The target is human pterin-4-alpha-carbinolamine dehydratase.

Target sequence: AGKAHRLSAEERDQLLPNLRAVGWNELEGRDAIFKQFHFKDFNRAFGFMTRVALQAEKLDHHPEWFNVYNKVHITLSTHECAGLSERDINLASFIEQVAVSMT

Starting minibinder sequence: MSEEKKIIFSVMRMGDGPLKMVQVQVPKNATEEDLKRAMEIAKRLLKEQGLPPLEHEKEMFEAMKEIVEELNQ

The predicted pose of the binder on its target:
């Protein structure tokens, strides 16, 4: 894959609304998006993280995240461009697919 | 008493090799001091394994406090 480029204003207008609609928020002071996921129990949260981790490894693009019992906090940003890239959008979309399958 | 169950906090890190994870456990009725100790253990384990430090330490600590409060209501 080539170098990740930081999303332009037009790309943000096209790509972010769908993620905002399902609960992703842009951070203040940092070009990144964030969402907290809440599951029934630890087993669901751990299964969710494991599925996401396998895709993140395949894509070579990894979230900044942690787990607290039945909650998972995920922040996405692309270090190569010091901000959001399409890699973050694509991983967020996959994360949403996994989250839906776990409910 | 169901306090025998522990609350697990996890940090996953990707490196040159296999997926690595640091986990620490606290009792359901953990005090703030217990949580501070757990955070220090997690930080030490990351350093010992040559893994990146915590990226969101304050947010993680606050989330730990919230979970303990929720589970003891």
């Amino acid at each position: 894959a080539g170098k990740a480029h930081r999303l332009s204003a037009e790309e943000r207008d096209q790509l972010l609304p769908n993620l905002r609609a399902v609960g992703w928020n842009e951070l203040e002071g940092r070009d990144a998006i964030f969402k907290q996921f809440h599951f029934k129990d630890f087993n669901r949260a751990f299964g969710f993280m494991t599925r996401v981790a396998l895709q993140a490894e395949k894509l070579d693009h990894h979230p900044e995240w942690f787990n607290v019992y039945n909650k998972v906090h995920i922040t996405l940003s692309t270090h190569e461009c010091a901000g959001l890239s399409e890699r973050d959008i694509n991983l967020a979309s996959f994360i949403e697919q996994v989250a839906v399958s776990m409910t | 008493m169901s306090e025998e169950k522990k609350i697990i906090f996890s940090v996953m890190r990707m490196g040159d090799g296999p997926l690595k994870m640091v986990q620490v456990q606290v009792p359901k009725n953990a005090t703030e001091e217990d949580l501070k100790r757990a955070m220090e253990i997690a930080k030490r384990l990351l350093k010992e394994q040559g893994l990146p430090p915590l990226e969101h330490e304050k947010e993680m600590f606050e989330a730990m406090k919230e979970i303990v409060e929720e589970l003891n209501q």

Nothing here is measured: every structure and every effect on binding is a model's prediction.

## Design 1: F9I and A63L

Per the model, binding after F9I and A63L stays about level with the start, our first working design. On the binder's first strand, isoleucine rests against target V68, as F9 does. On its second helix, leucine reaches beyond target V68 to Q36 and K71, without evident benefit. Neither change is kept.

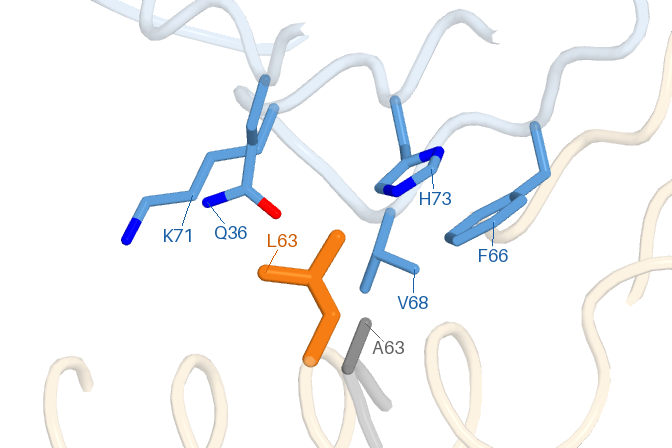
A63L beside target Q36, V68 and K71, with the old side chain gray, the new one orange and target residues blue. Throughout, dashed lines are the polar contacts of just the one model drawn; the text goes by what most predictions agree on, which may be fewer bonds.

## Design 2: F9N

For F9N, predicted binding is slightly lower. The model cannot place this binder reliably, so the new contacts are unknown. A polar amide is probably a poorer partner for target V68 than phenylalanine or isoleucine. F9 stays.

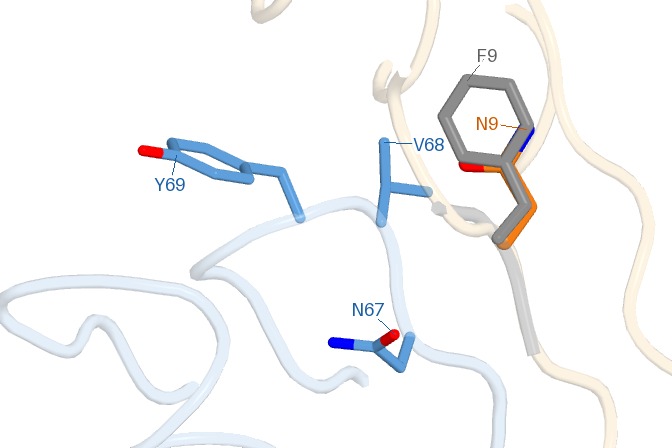
F9N with target N67, V68 and Y69.

## Design 3: E59K

With E59K, the modelled interaction is undermined. E59, on the binder's second helix, lies against target F66, while the lysine variant has no dependable placement. Reversing the charge may disturb local electrostatics, though the F66 contact alone does not explain the loss. E59 stays.

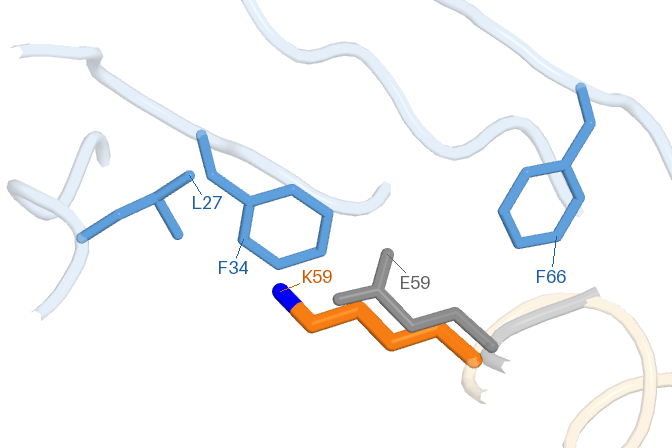
E59K with target L27, F34 and F66.

## Design 4: F9G

Let's talk about F9G. It is predicted to hurt binding, and the binder's position becomes uncertain. Glycine leaves no side chain to cover target V68 and tends to destabilize strands, which could explain why it fares worse than asparagine. We discard it.

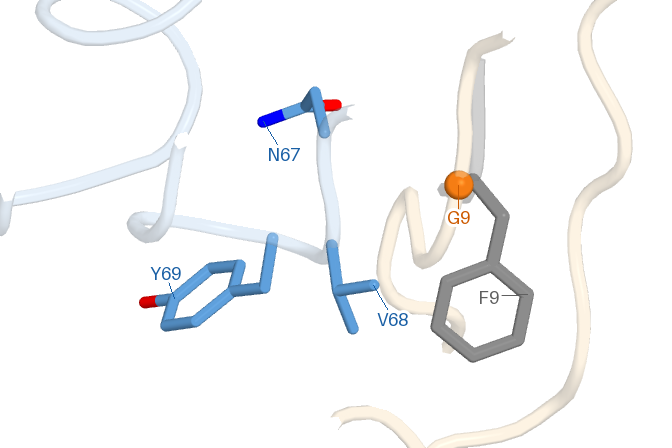
F9G with target N67, V68 and Y69.

## Design 5: Q23N

Per the model, binding after Q23N moves downward. Q23, on the binder's second strand, only grazes target F42 and F46, yet shortening it by one methylene leaves no trustworthy bound structure. Such light contact does not explain the loss. Q23 stays.

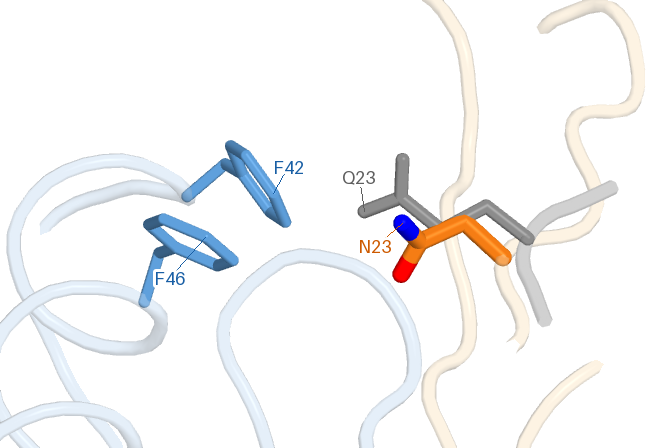
Q23N with target F42 and F46.

## Design 6: M14T

For M14T, predicted binding is higher. Methionine in this binder loop touches target E57 and H62. Threonine keeps both contacts, adds target A53 and hydrogen-bonds to H62, while the backbone of binder G15 gains a hydrogen bond to E57. A short side chain with a hydroxyl seems to suit this polar patch. This becomes the working design.

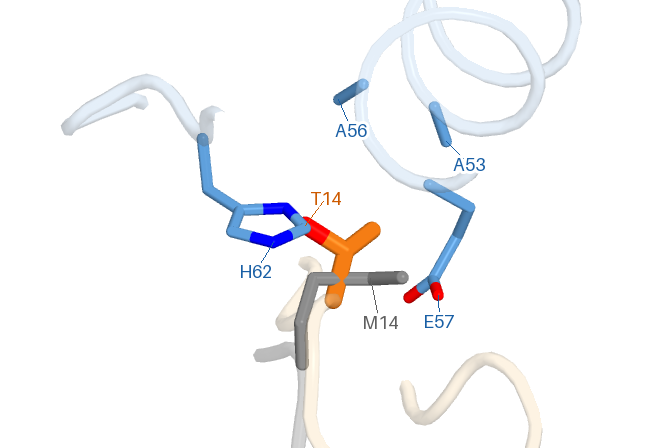
M14T with target A53, E57 and H62.

## Design 7: I8P

With I8P, the modelled interaction is essentially undisturbed. In the binder's first strand, either residue touches target F42 and forms a backbone hydrogen bond with target Y69. Proline lacks an amide hydrogen but can still accept a bond through its carbonyl, which may explain the tolerance. The change is not carried forward.

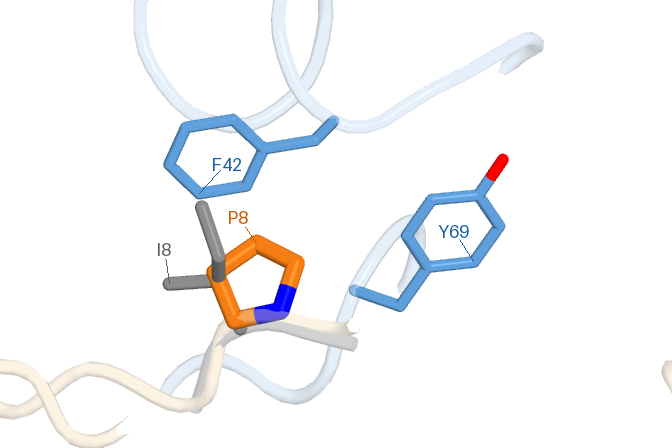
I8P with target F42 and Y69.

## Design 8: S10N and E55K

Let's talk about S10N with E55K. The pair leaves predicted binding about the same. Binder N10 preserves serine's hydrogen bonds to target N67. In a binder loop, K55 adds a salt bridge to its target neighbor E64 but also approaches the positive target R30. Binder M12 and T14 lose hydrogen bonds, so gains and losses may cancel. Neither change is kept.

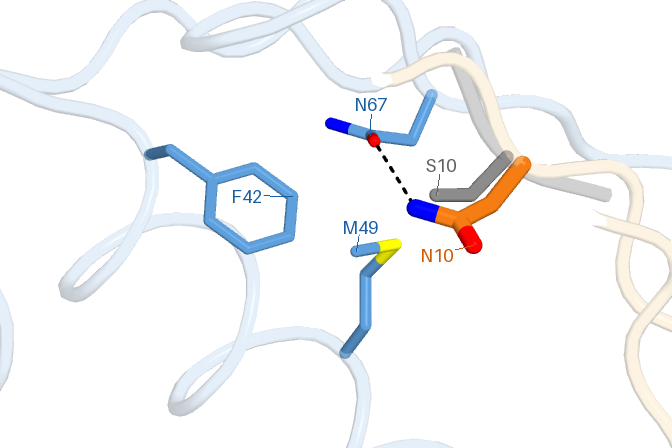
S10N with target F42, M49 and N67.

## Design 9: I8P and I41E

Per the model, binding after I8P and I41E moves sharply upward. Binder P8 retains isoleucine's contacts and now also presses against target Y69. The binder shifts, bringing its F9 and M12 onto target F66, while F9 leaves target V68.

Position 41, in the binder's first helix, makes no lasting target contact before or after. Since I8P alone is neutral, I41E appears to matter, by itself or with proline, perhaps through the binder's fold. Both enter the working design.

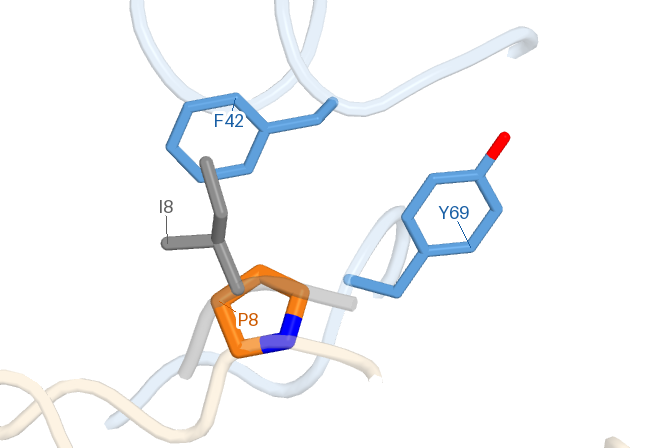
I8P with target F42 and Y69.

## Design 10: V26S

For V26S, predicted binding is steady. Neither residue at this position in the binder's second strand consistently touches the target. The binder shifts, its F9 returning from target F66 to V68 and its M12 regaining a backbone hydrogen bond to target W65. The exchange seems about even, and V26 stays.

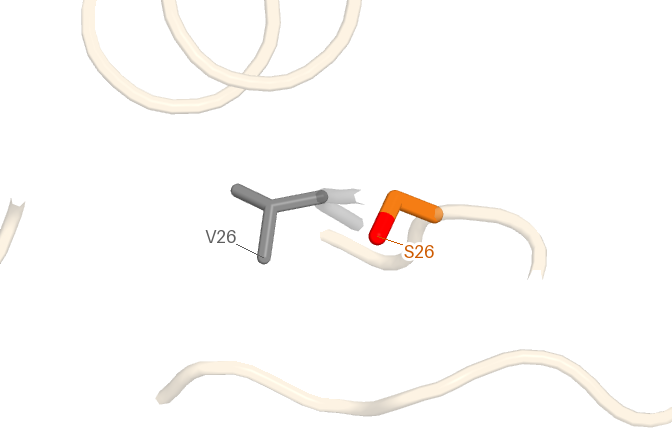
V26S, with no target residue close enough to draw.

## Design 11: I7F, P8V and S10N

With I7F, P8V and S10N, the modelled interaction is largely undisturbed. Along the binder's first strand, F7 still touches target V68 and Y69, and N10 still bonds to target N67. V8 loses proline's packing against Y69 but keeps the backbone bond. Preserved backbone pairing may explain the tolerance. None of the three is kept.

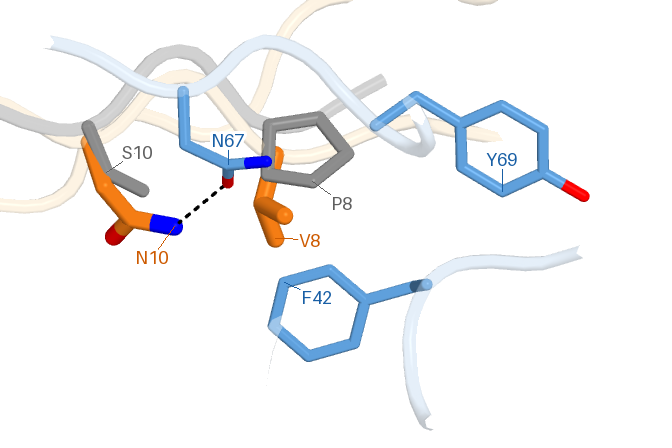
P8V and S10N with target F42, N67 and Y69.

## Design 12: L19I, A42M and E69K

Let's talk about L19I, A42M and E69K. Together they are predicted to help binding greatly. In a binder loop, L19 touches target A53, whereas I19 also reaches L54 and E57 along the same helix. The binder shifts, and its M12 gains contact with target F46 and a backbone hydrogen bond to W65.

Binder helix positions 42 and 69 have no persistent target contact in either form. Isoleucine's branching may fit the target helix better, but no design separates the three contributions. All enter the working design.

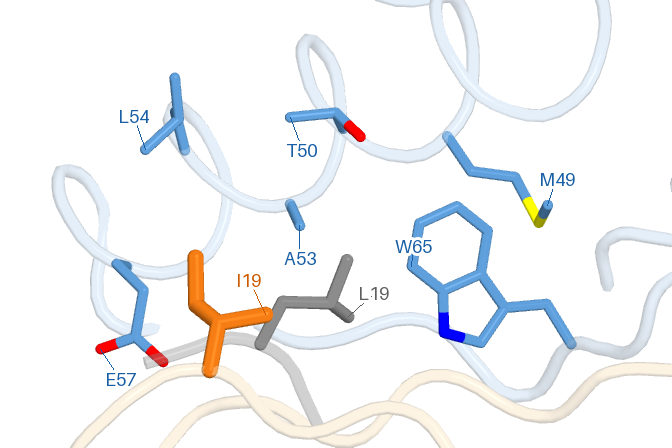
L19I with target A53, L54 and E57.

## Design 13: T14M

Per the model, binding after T14M moves sharply downward. Methionine adds contact with target W65 but loses the hydrogen bond to target H62. Binder M12 also loses its backbone bond to W65, and binder I19 leaves target L54. This reversal supports the inference that a compact hydrogen-bonding residue matters more here than bulk. T14 stays.

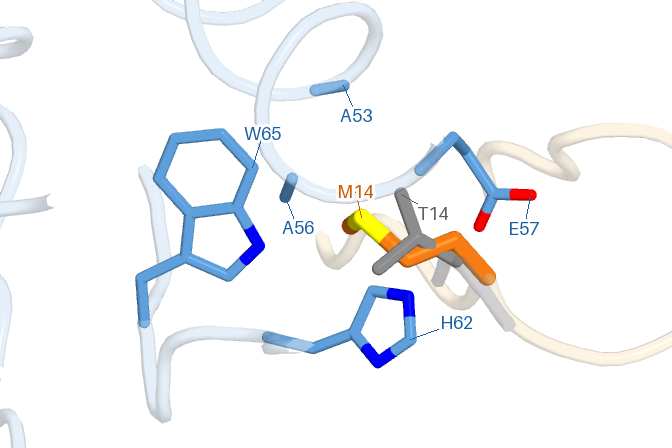
T14M with target A53, E57, H62 and W65.

## Design 14: V26S

For V26S on the current working design, predicted binding is slightly higher. Binder position 26 again has no stable target contact with either residue, so contacts do not explain the gain. Its earlier neutral result suggests a small effect that may depend on the surrounding sequence. We keep it.

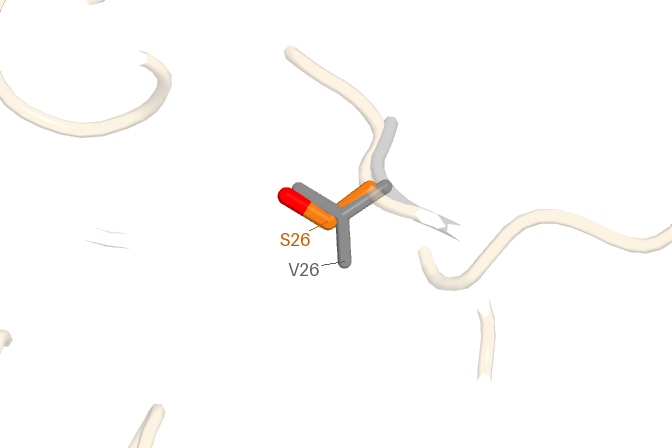
V26S, with no target residue near enough to show.

## Design 15: P8L and E59F

With P8L and E59F, the modelled interaction is severely undermined. In the working design, binder P8 lies against target F42 and Y69, and binder E59 against target F66. The variant cannot be placed reliably, so its contacts are unknown. Position 8 tolerates isoleucine and valine in earlier designs, while E59K also fares poorly, so losing the glutamate is a plausible cause, though neither change is tested alone. We discard both.

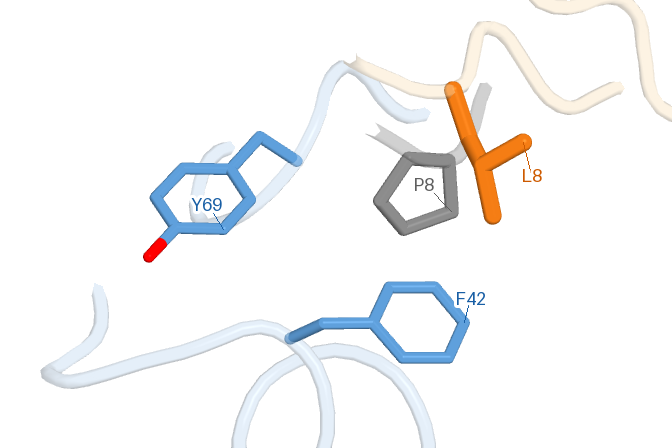
P8L with target F42 and Y69.

## What the predictions favor

Design 14 is the best overall, with predicted binding far above the start. It carries I8P, M14T, L19I, V26S, I41E, A42M and E69K.

Final sequence: MSEEKKIPFSVMRTGDGPIKMVQVQSPKNATEEDLKRAMEEMKRLLKEQGLPPLEHEKEMFEAMKEIVKELNQ

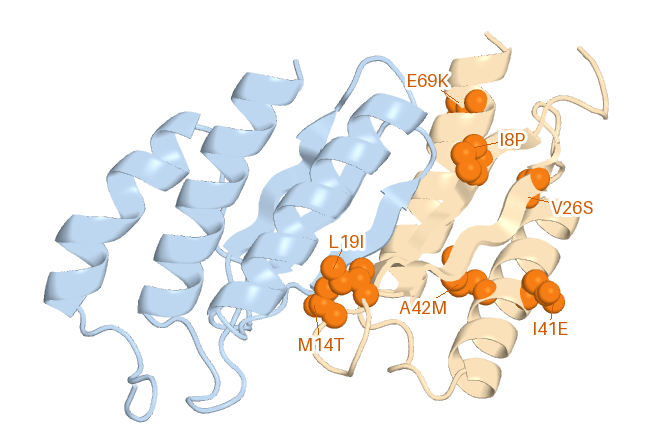
The final complex, with the target pale blue, the binder pale orange and side chains that differ from the start as orange spheres.

The predictions favor a binder strand whose positions 8 and 10 pair with the backbone of target Y69 and N67. Nonpolar side chains accompany it: binder P8 against target F42, F9 against V68, and M12 and M21 against F46. Binder position 14 offers the clearest lesson, favoring a small hydrogen-bonding threonine beside target H62. Binder I19 covers target A53 and L54, though its benefit, like that of P8, appears only alongside changes away from the interface.

Further along the binder, H56, E59, M60 and A63 surround target F66, the nonpolar I67 and L71 meet target Y69, and E70 forms a salt bridge with target K71. Most of these are never varied, so their preferences remain untested.

The predictions argue against glycine or, more mildly, asparagine at binder position 9, methionine at 14, asparagine at 23, lysine at 59, and leucine at 8 combined with phenylalanine at 59.